Interviewer: The site on Cas2, a CRISPR-associated protein from Alicyclobacillus, combines greasy side chains, scattered charges and a strand edge with backbone groups to satisfy. How does a 69-residue minibinder match all three?

The target sequence is: MKRFLISAEFHTSSTTRKKVSRLLSSLGEVYQPQESLWIVYSDCTKDEIGKRVLSVMNSQDHVIVTNIGGVYYSGCDKDFNKYLTQHVNQH

The starting binder is: MPRPLAEVLRELSPDARISAEILYRFLRKRNGRQVIAEVEAPDGTRANVRIEPDGRATIRPASEPFPLN

The two are predicted to dock like this:
Amino acid sequence: MKRFLISAEFHTSSTTRKKVSRLLSSLGEVYQPQESLWIVYSDCTKDEIGKRVLSVMNSQDHVIVTNIGGVYYSGCDKDFNKYLTQHVNQH
Amino acid sequence: MPRPLAEVLRELSPDARISAEILYRFLRKRNGRQVIAEVEAPDGTRANVRIEPDGRATIRPASEPFPLN
Repeated sequence: MKRFLISAEFHTSSTTRKKVSRLLSSLGEVYQPQESLWIVYSDCTKDEIGKRVLSVMNSQDHVIVTNIGGVYYSGCDKDFNKYLTQHVNQH
Repeated sequence: MPRPLAEVLRELSPDARISAEILYRFLRKRNGRQVIAEVEAPDGTRANVRIEPDGRATIRPASEPFPLN
């Protein structure tokens, strides 16, 4: 399994964001630290994820899919910080 | 020693550079303290980068991880 960082930019619609979230959840385990940022752990290839996400997006929307290694985030909220580290890096 | 993020990005592979920029934007939007990510240098070796909200970053070889806390 591989870990992916997915960042999107939506021109007008929160409905598209929900479609993307639902799609990504069907591909693997998903953590969404921001409205348009996802971390996905999946057996899919980067190209497969990119093609599927684009299939539910509008022509003016943008998406970036990239592989990532381990990620650690430190903020003021200890619970959030611990949550991100444990979910993302346990796979 | 922390350096401007743009300088550190030049020491990363193209994919790692994109990831670092996305994570810096996330860090700024969350008003957080730092992000540490495992990344790839252009020669394929692994490294860790620590990004701070003021736009500064530090890169270390994978053999010298940043302390977590």

Designer: Its second helix lies across the target's sheet, while its first strand pairs with the target's backbone around Gly70, Tyr72 and Ser74. All structures and binding changes here are a model's predictions, not measurements. Each variant edits the best binder so far, called the template.

Interviewer: Binder Arg30, on that helix, rests against target Tyr73. What does R30I do?

Designer: It is expected to hurt badly. The model cannot place the binder confidently, perhaps because a short, branched side chain lacks arginine's reach and charge.

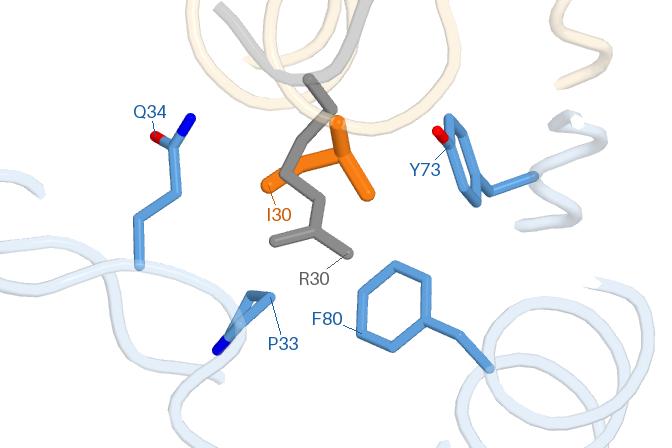
R30I overlaid on the earlier pose near Tyr73 and Phe80, with the old side chain gray, the new orange and target residues blue. Only one of the repeated predictions is pictured each time, with dashes for its possible hydrogen bonds; only those that persist from model to model count as bonds in the text.

Interviewer: And R30F+V35Y+E38L? Besides Arg30, that replaces Val35, which grazes target Val71 to Tyr73, and Glu38, which meets target Gly69 and Gly70.

Designer: The modelled interface deteriorates sharply, with no reliable placement. Two charges disappear and two rings arrive together, so the cause is unclear.

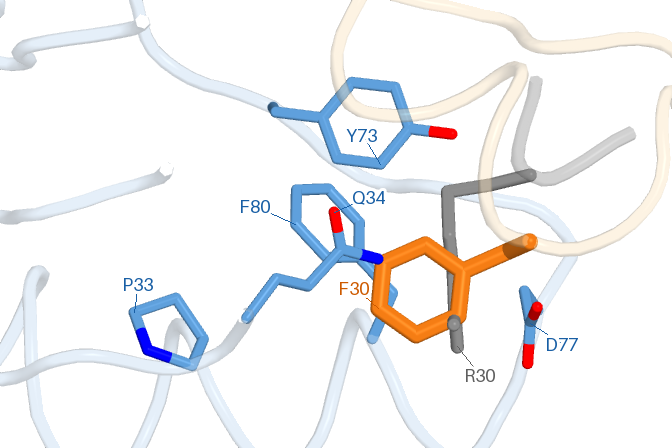
R30F near target Tyr73, Asp77 and Phe80.

Interviewer: What about D15K+I18V+R33K? Asp15 forms a salt bridge with target Lys46, Ile18 touches target Ile64, and Arg33 lies along target Ser74 and Gly75.

Designer: By the model, this variant is less likely to bind, and its position is uncertain. Lysine facing lysine could repel, though that edit is not isolated.

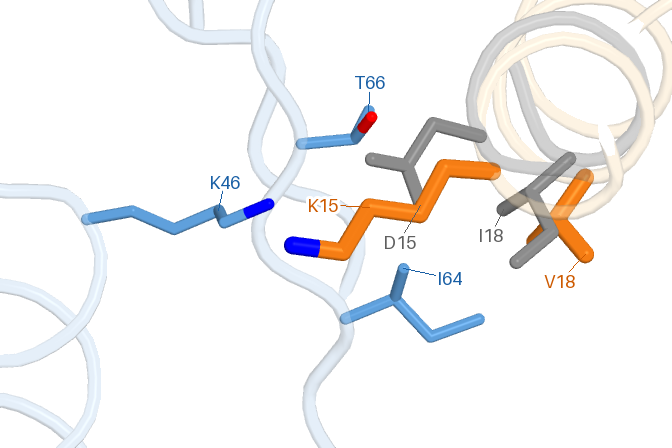
D15K+I18V overlaid on the earlier pose, with target Lys46, Ile64 and Thr66.

Interviewer: R56L changes a third-strand residue with no steady target contact. What happens?

Designer: It is expected to help, and becomes the template. Leu56 makes no steady contact either, but binder Arg33 gains a hydrogen bond to target Ser74 while leaving Gly75, and binder Val35 settles against target Tyr73. Any benefit seems indirect, possibly through the binder's fold.

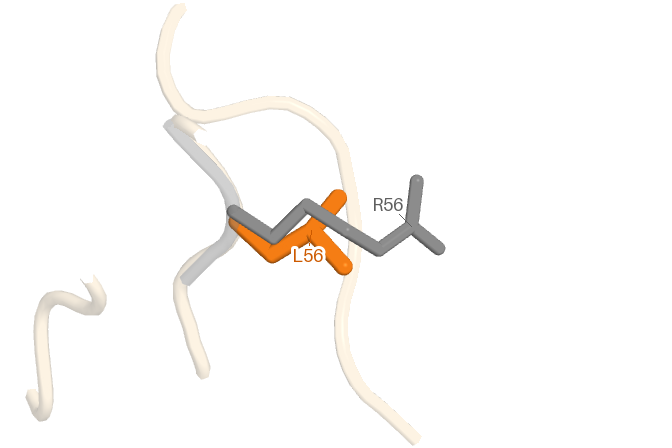
R56L, with no target residue close enough to draw.

Interviewer: Pro67, in a binder loop, also lacks a lasting contact. How does P67A fare?

Designer: Predicted binding is essentially unchanged, so the template stays. Ala67 remains out of contact. Binder Asn69 gains a backbone hydrogen bond to target Tyr72 while Arg33 loses its new bond, which may even out.

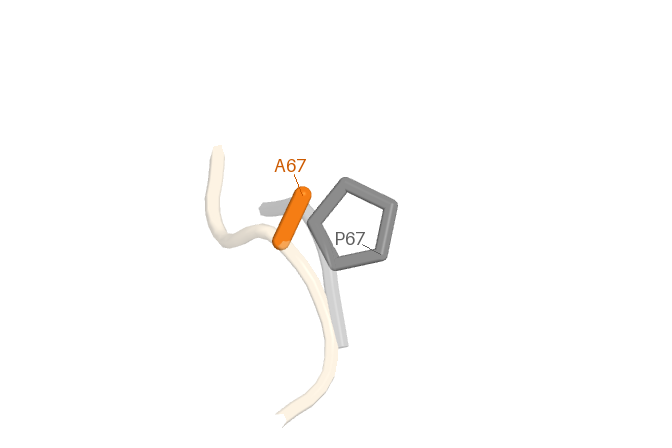
P67A, with no target residue within drawing range.

Interviewer: Take F26L+L27V+K29Y. Phe26 nestles among target Pro33, Gln34, Leu37, Tyr73 and Phe80. Leu27 touches that Tyr73, and Lys29 that Gln34.

Designer: The model finds it far less likely to bind and settles on no arrangement. Shrinking two neighboring hydrophobic residues may leave a hollow, but the tyrosine could also contribute.

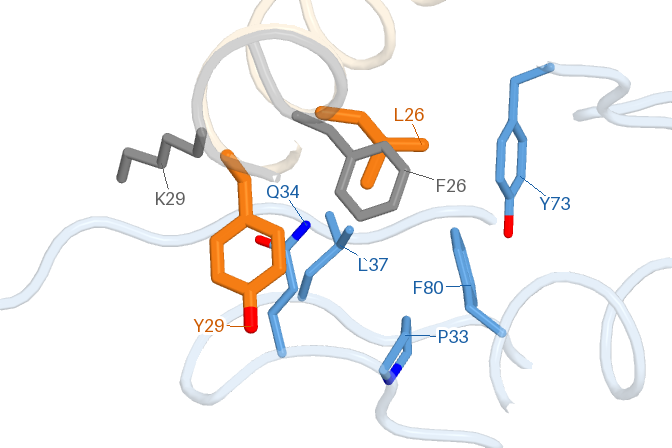
F26L+K29Y near target Pro33, Gln34, Leu37, Tyr73 and Phe80.

Interviewer: And R30K+P42D+E52R? Arg30 leans on target Tyr73, while loop residue Pro42 and second-strand Glu52 have no steady partners.

Designer: The modelled interface improves greatly, and all three edits enter the template. Lys30 keeps the Tyr73 contact and forms a salt bridge with target Asp77. Asp42 forms another with target Lys46, binder Glu40 meets target Asn67, and Arg52 stays clear. The new charge pairs plausibly explain the gain, though credit cannot be divided.

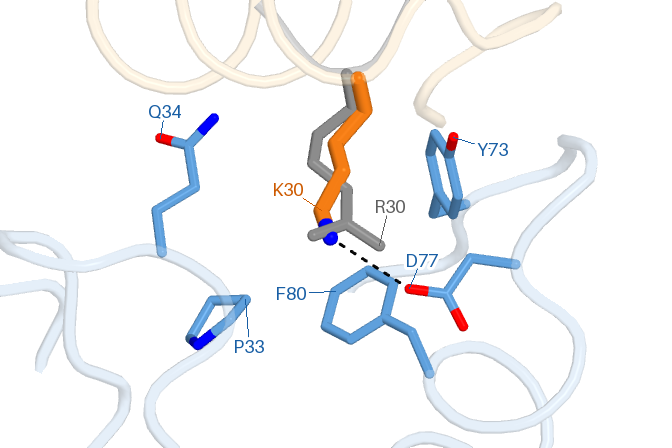
R30K with target Tyr73, Asp77 and Phe80.

Interviewer: Leu23, on the helix, sits against target Leu5. What comes of L23M?

Designer: It is expected to hurt severely, and no convincing complex emerges. Methionine is hydrophobic too, so leucine's compact, branched shape may be what matters.

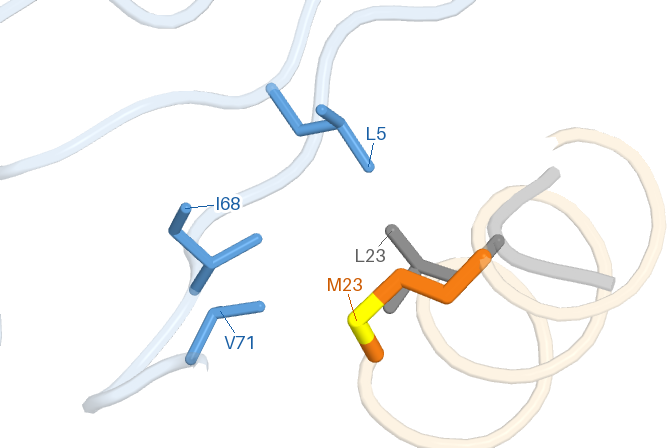
L23M near target Leu5, Ile68 and Val71.

Interviewer: What about R33M? Arg33 pairs its backbone with target Ser74 and makes another hydrogen bond there.

Designer: The modelled interface deteriorates greatly. Met33 loses those bonds and lies against target Tyr73, which binder Phe26 and Leu27 no longer touch. Binder Arg25 gains a hydrogen bond to target Ser7. Loosening the strand's end apparently shifts the helix too.

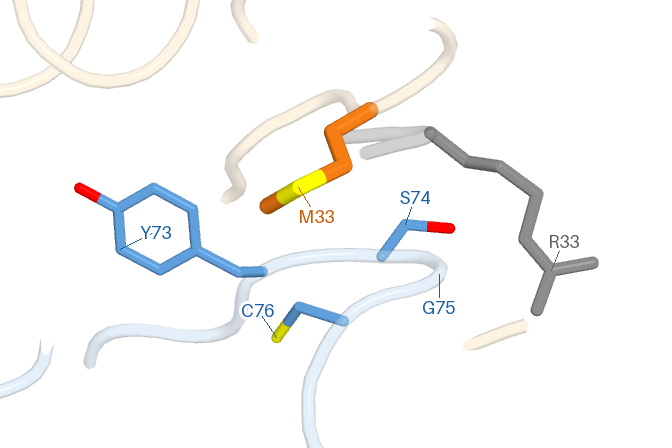
R33M beside target Tyr73, Ser74, Gly75 and Cys76.

Interviewer: Ile22, also on the helix, contacts target Leu5, Ser7 and Ile64. And I22V?

Designer: That makes binding less likely, by the model. Val22 keeps the first two contacts but loses Ile64, probably because it is one carbon shorter.

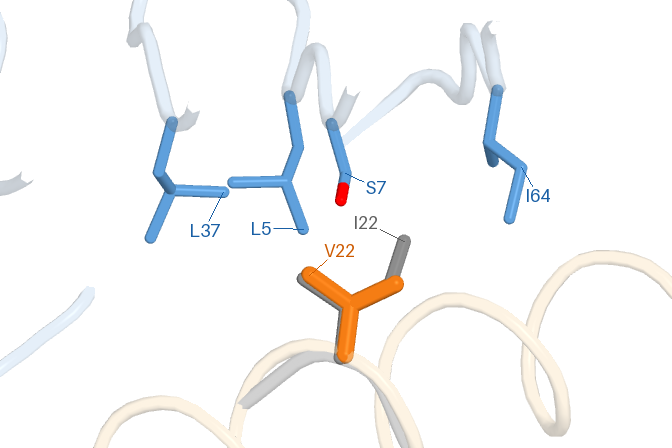
I22V with target Leu5, Ser7, Leu37 and Ile64.

Interviewer: How about F26L+N31F+L68Y? Alongside Phe26 in its pocket, it changes two loop residues: Asn31, which brushes target Tyr73, and Leu68, which rests on target Tyr72.

Designer: Together they are expected to hurt a great deal, leaving the docking unresolved. Leu26 is again a suspect, but again has company.

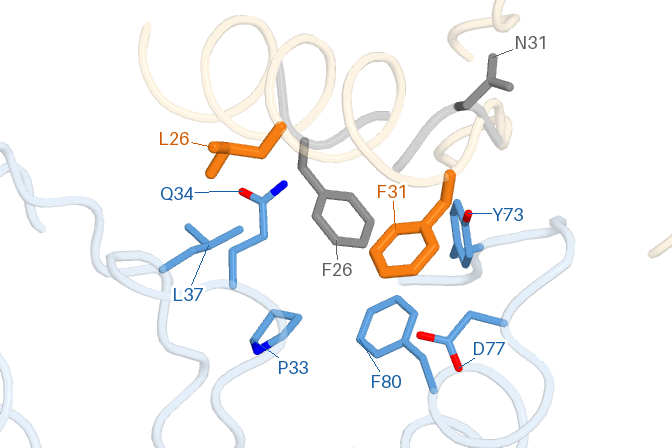
F26L+N31F overlaid on the earlier pose, near target Leu37, Tyr73 and Phe80.

Interviewer: What does F26H alone do in that pocket around target Tyr73 and Phe80?

Designer: The variant is much less likely to bind in the model. His26 hydrogen-bonds to target Gln34 and keeps Leu37, but loses Pro33, Tyr73 and Phe80. The salt bridge from binder Asp42 also goes. A smaller, polar ring seems a poor match for these largely nonpolar walls.

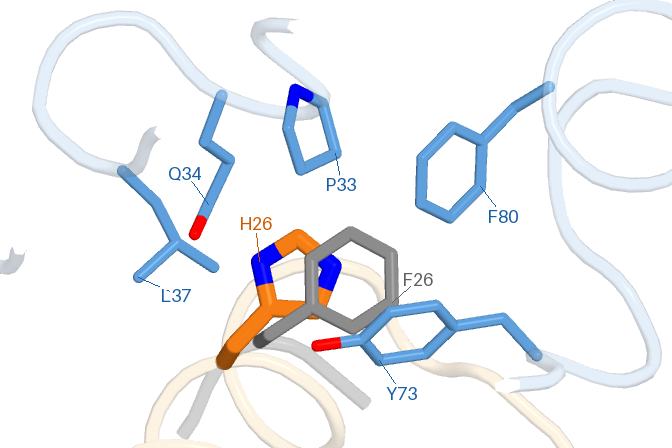
F26H with target Pro33, Gln34, Leu37, Tyr73 and Phe80.

Interviewer: Its neighbor Leu27 leans on target Tyr73. What follows from L27M?

Designer: The modelled interface deteriorates. Met27 still touches Tyr73, and binder Lys30 adds a backbone hydrogen bond there, while binder Lys29 leaves target Gln34. Those contacts do not clearly explain the decline.

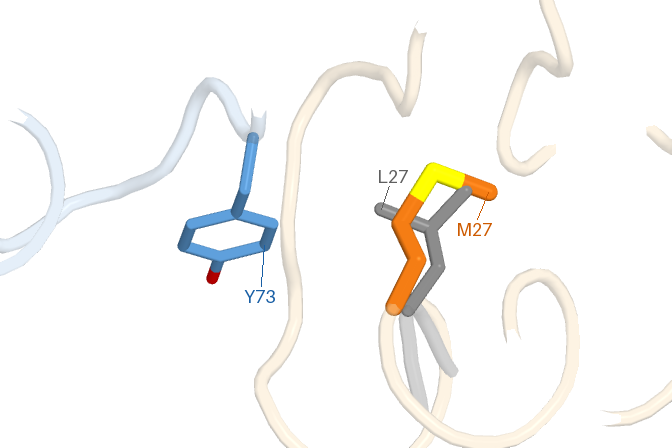
L27M beside target Tyr73.

Interviewer: Ser19, on the helix, hydrogen-bonds to target Thr66. What about S19T?

Designer: It is expected to hurt. The bond survives, and both Thr19 and binder Leu23 now touch target Ile68, so extra contact is no guarantee. Threonine's branching may suit the helix less well.

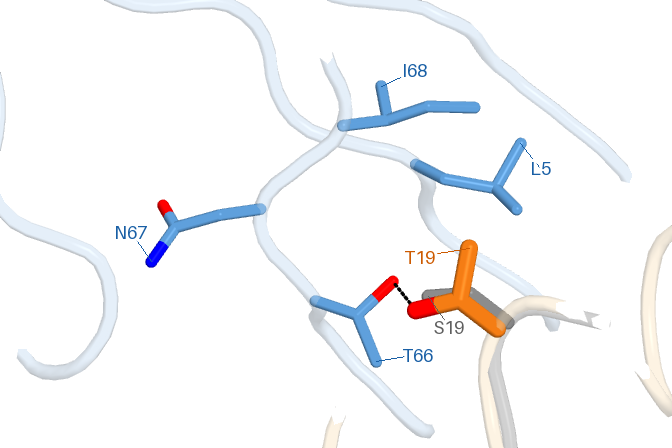
S19T with target Leu5, Thr66, Asn67 and Ile68.

Interviewer: Consider S19E+I22F+Q34R. Ser19 bonds to target Thr66, Ile22 reaches target Leu5 and Ile64, and the binder's Gln34 pairs with target Ser74.

Designer: Binding becomes far less likely, according to the model, which offers no dependable geometry. All three side chains grow, so crowding is plausible.

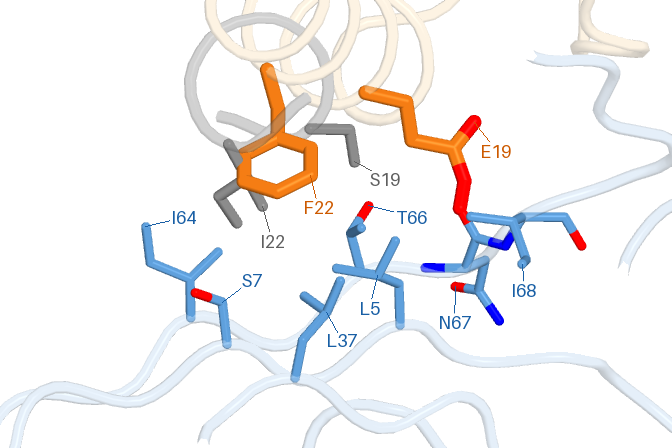
I22F+S19E near target Leu5, Ile64 and Thr66.

Interviewer: Asp42 holds a salt bridge to target Lys46. What does D42V do?

Designer: The modelled interface deteriorates steeply. Val42 has no steady partner, and binder Glu40 leaves target Asn67. Binder Asp15 and Ser19 gain hydrogen bonds nearby, apparently without compensating. This single edit supports a real role for the acid in the predicted complex.

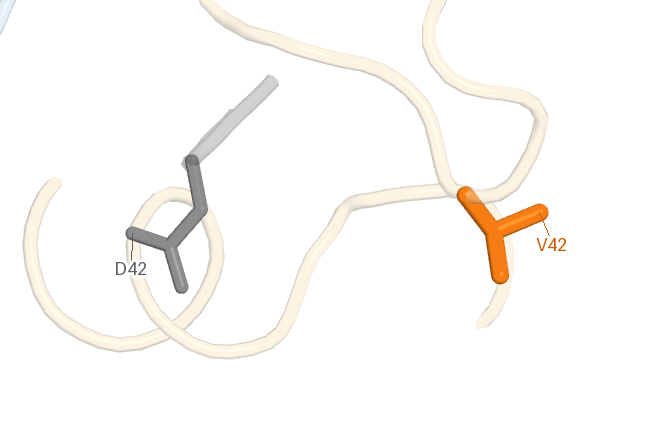
D42V with the old binder overlaid on the new pose and no target residue close enough to draw.

Interviewer: And I18V+F26Y+E40S? Ile18 touches target Ile64 and Thr66, Phe26 fills its pocket, and Glu40 bridges to target Lys2 while touching Asn67.

Designer: The combination is expected to hurt heavily. Val18 keeps its contacts, but Ser40 loses the salt bridge. Tyr26 hydrogen-bonds to the backbone of target Ser36 and loses Pro33, Tyr73 and Phe80, as histidine does. Either loss could matter, despite new bonds from binder Arg25 to target Ser7 and Glu9.

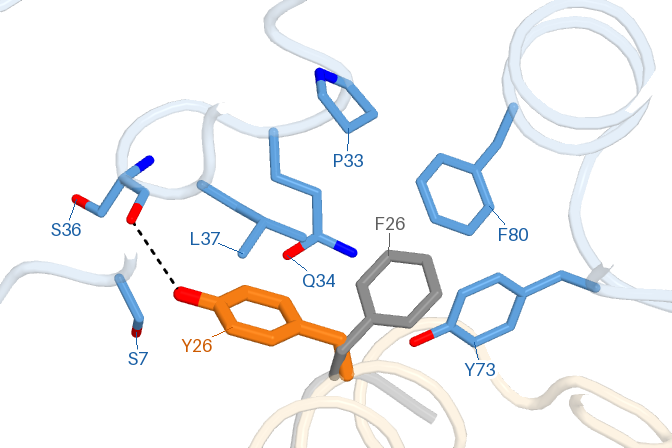
F26Y with target Gln34, Ser36, Leu37, Tyr73 and Phe80.

Interviewer: What about I22F+E38I+R46E? Ile22 sits on target Leu5 and Ile64, Glu38 bonds to the backbone of target Gly69 and Gly70, and binder Arg46 skims target Ile68 and Gly69.

Designer: By the model it is much less likely to bind, with no trustworthy placement. Phenylalanine may be too bulky at 22, though neither variant carrying it isolates that.

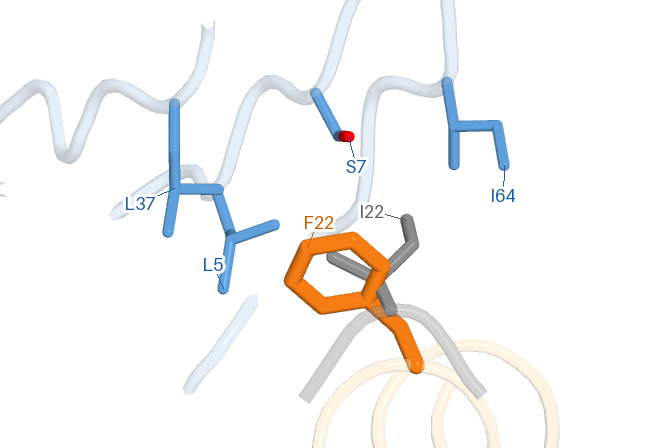
I22F near target Leu5, Ser7, Leu37 and Ile64.

Interviewer: And K30H+I36L+E38T? Lys30 contacts target Tyr73 and Asp77, Ile36 pairs with target Tyr72, and Glu38 with the same two glycines.

Designer: The modelled interface deteriorates substantially. Strand pairing persists, but Thr38 lacks glutamate's additional bond to target Gly70. His30 turns to target Gln34, keeping a backbone bond to Tyr73 but no salt bridge. Those lost side-chain interactions may be responsible.

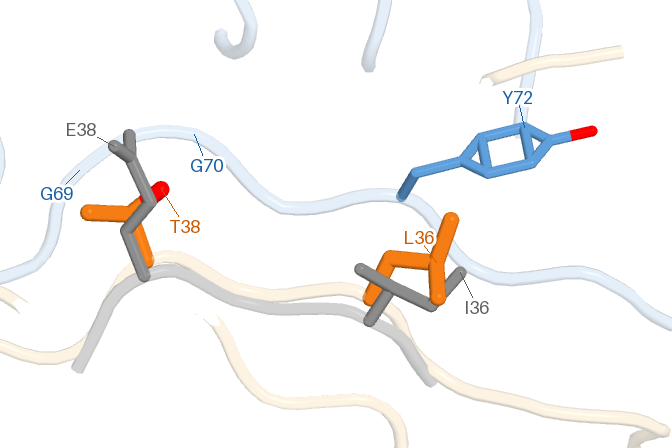
E38T+I36L with target Gly69, Gly70 and Tyr72.

Interviewer: Which design comes out best?

Designer: The one carrying R30K+P42D+E52R+R56L. It has a confidently modelled interface and is predicted to be far more likely to bind than the start.

Its sequence is: MPRPLAEVLRELSPDARISAEILYRFLRKKNGRQVIAEVEADDGTRANVRIRPDGLATIRPASEPFPLN

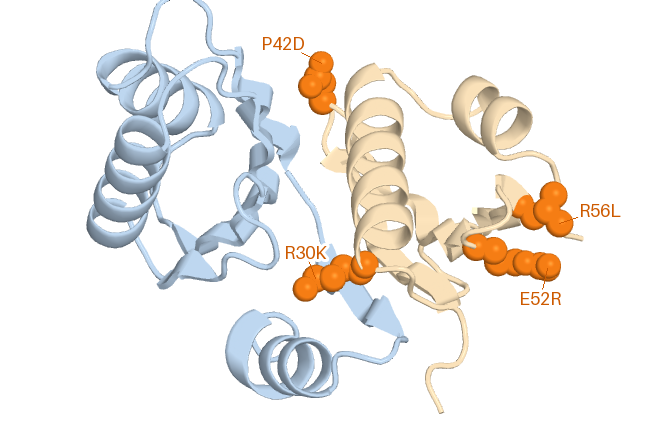
The final complex, with the target pale blue, the binder pale orange and the changed side chains as orange spheres.

Interviewer: So what does this target want from a binder?

Designer: The predictions favor a closely fitted hydrophobic helix face: Phe26 in the pocket by target Tyr73 and Phe80, Ile22 reaching target Ile64, Leu23 on target Leu5 and Leu27 on target Tyr73. Small, polar Ser19 suits target Thr66. Alongside, binder Arg33, Gln34, Ile36 and Glu38 pair with the target's strand edge.

Around that core, they favor complementary charges: Lys30 for target Asp77, Asp15 and Asp42 for target Lys46, and Glu40 for target Lys2. Of these, only Asp42 is supported by removing it alone from the template. Away from the interface, leucine is preferred to arginine at 56.

They disfavor polar rings at 26, isoleucine at 30, methionine at 23, 27 or 33, and an uncharged valine at 42. Even one carbon added at 19 or removed at 22 is expected to hurt.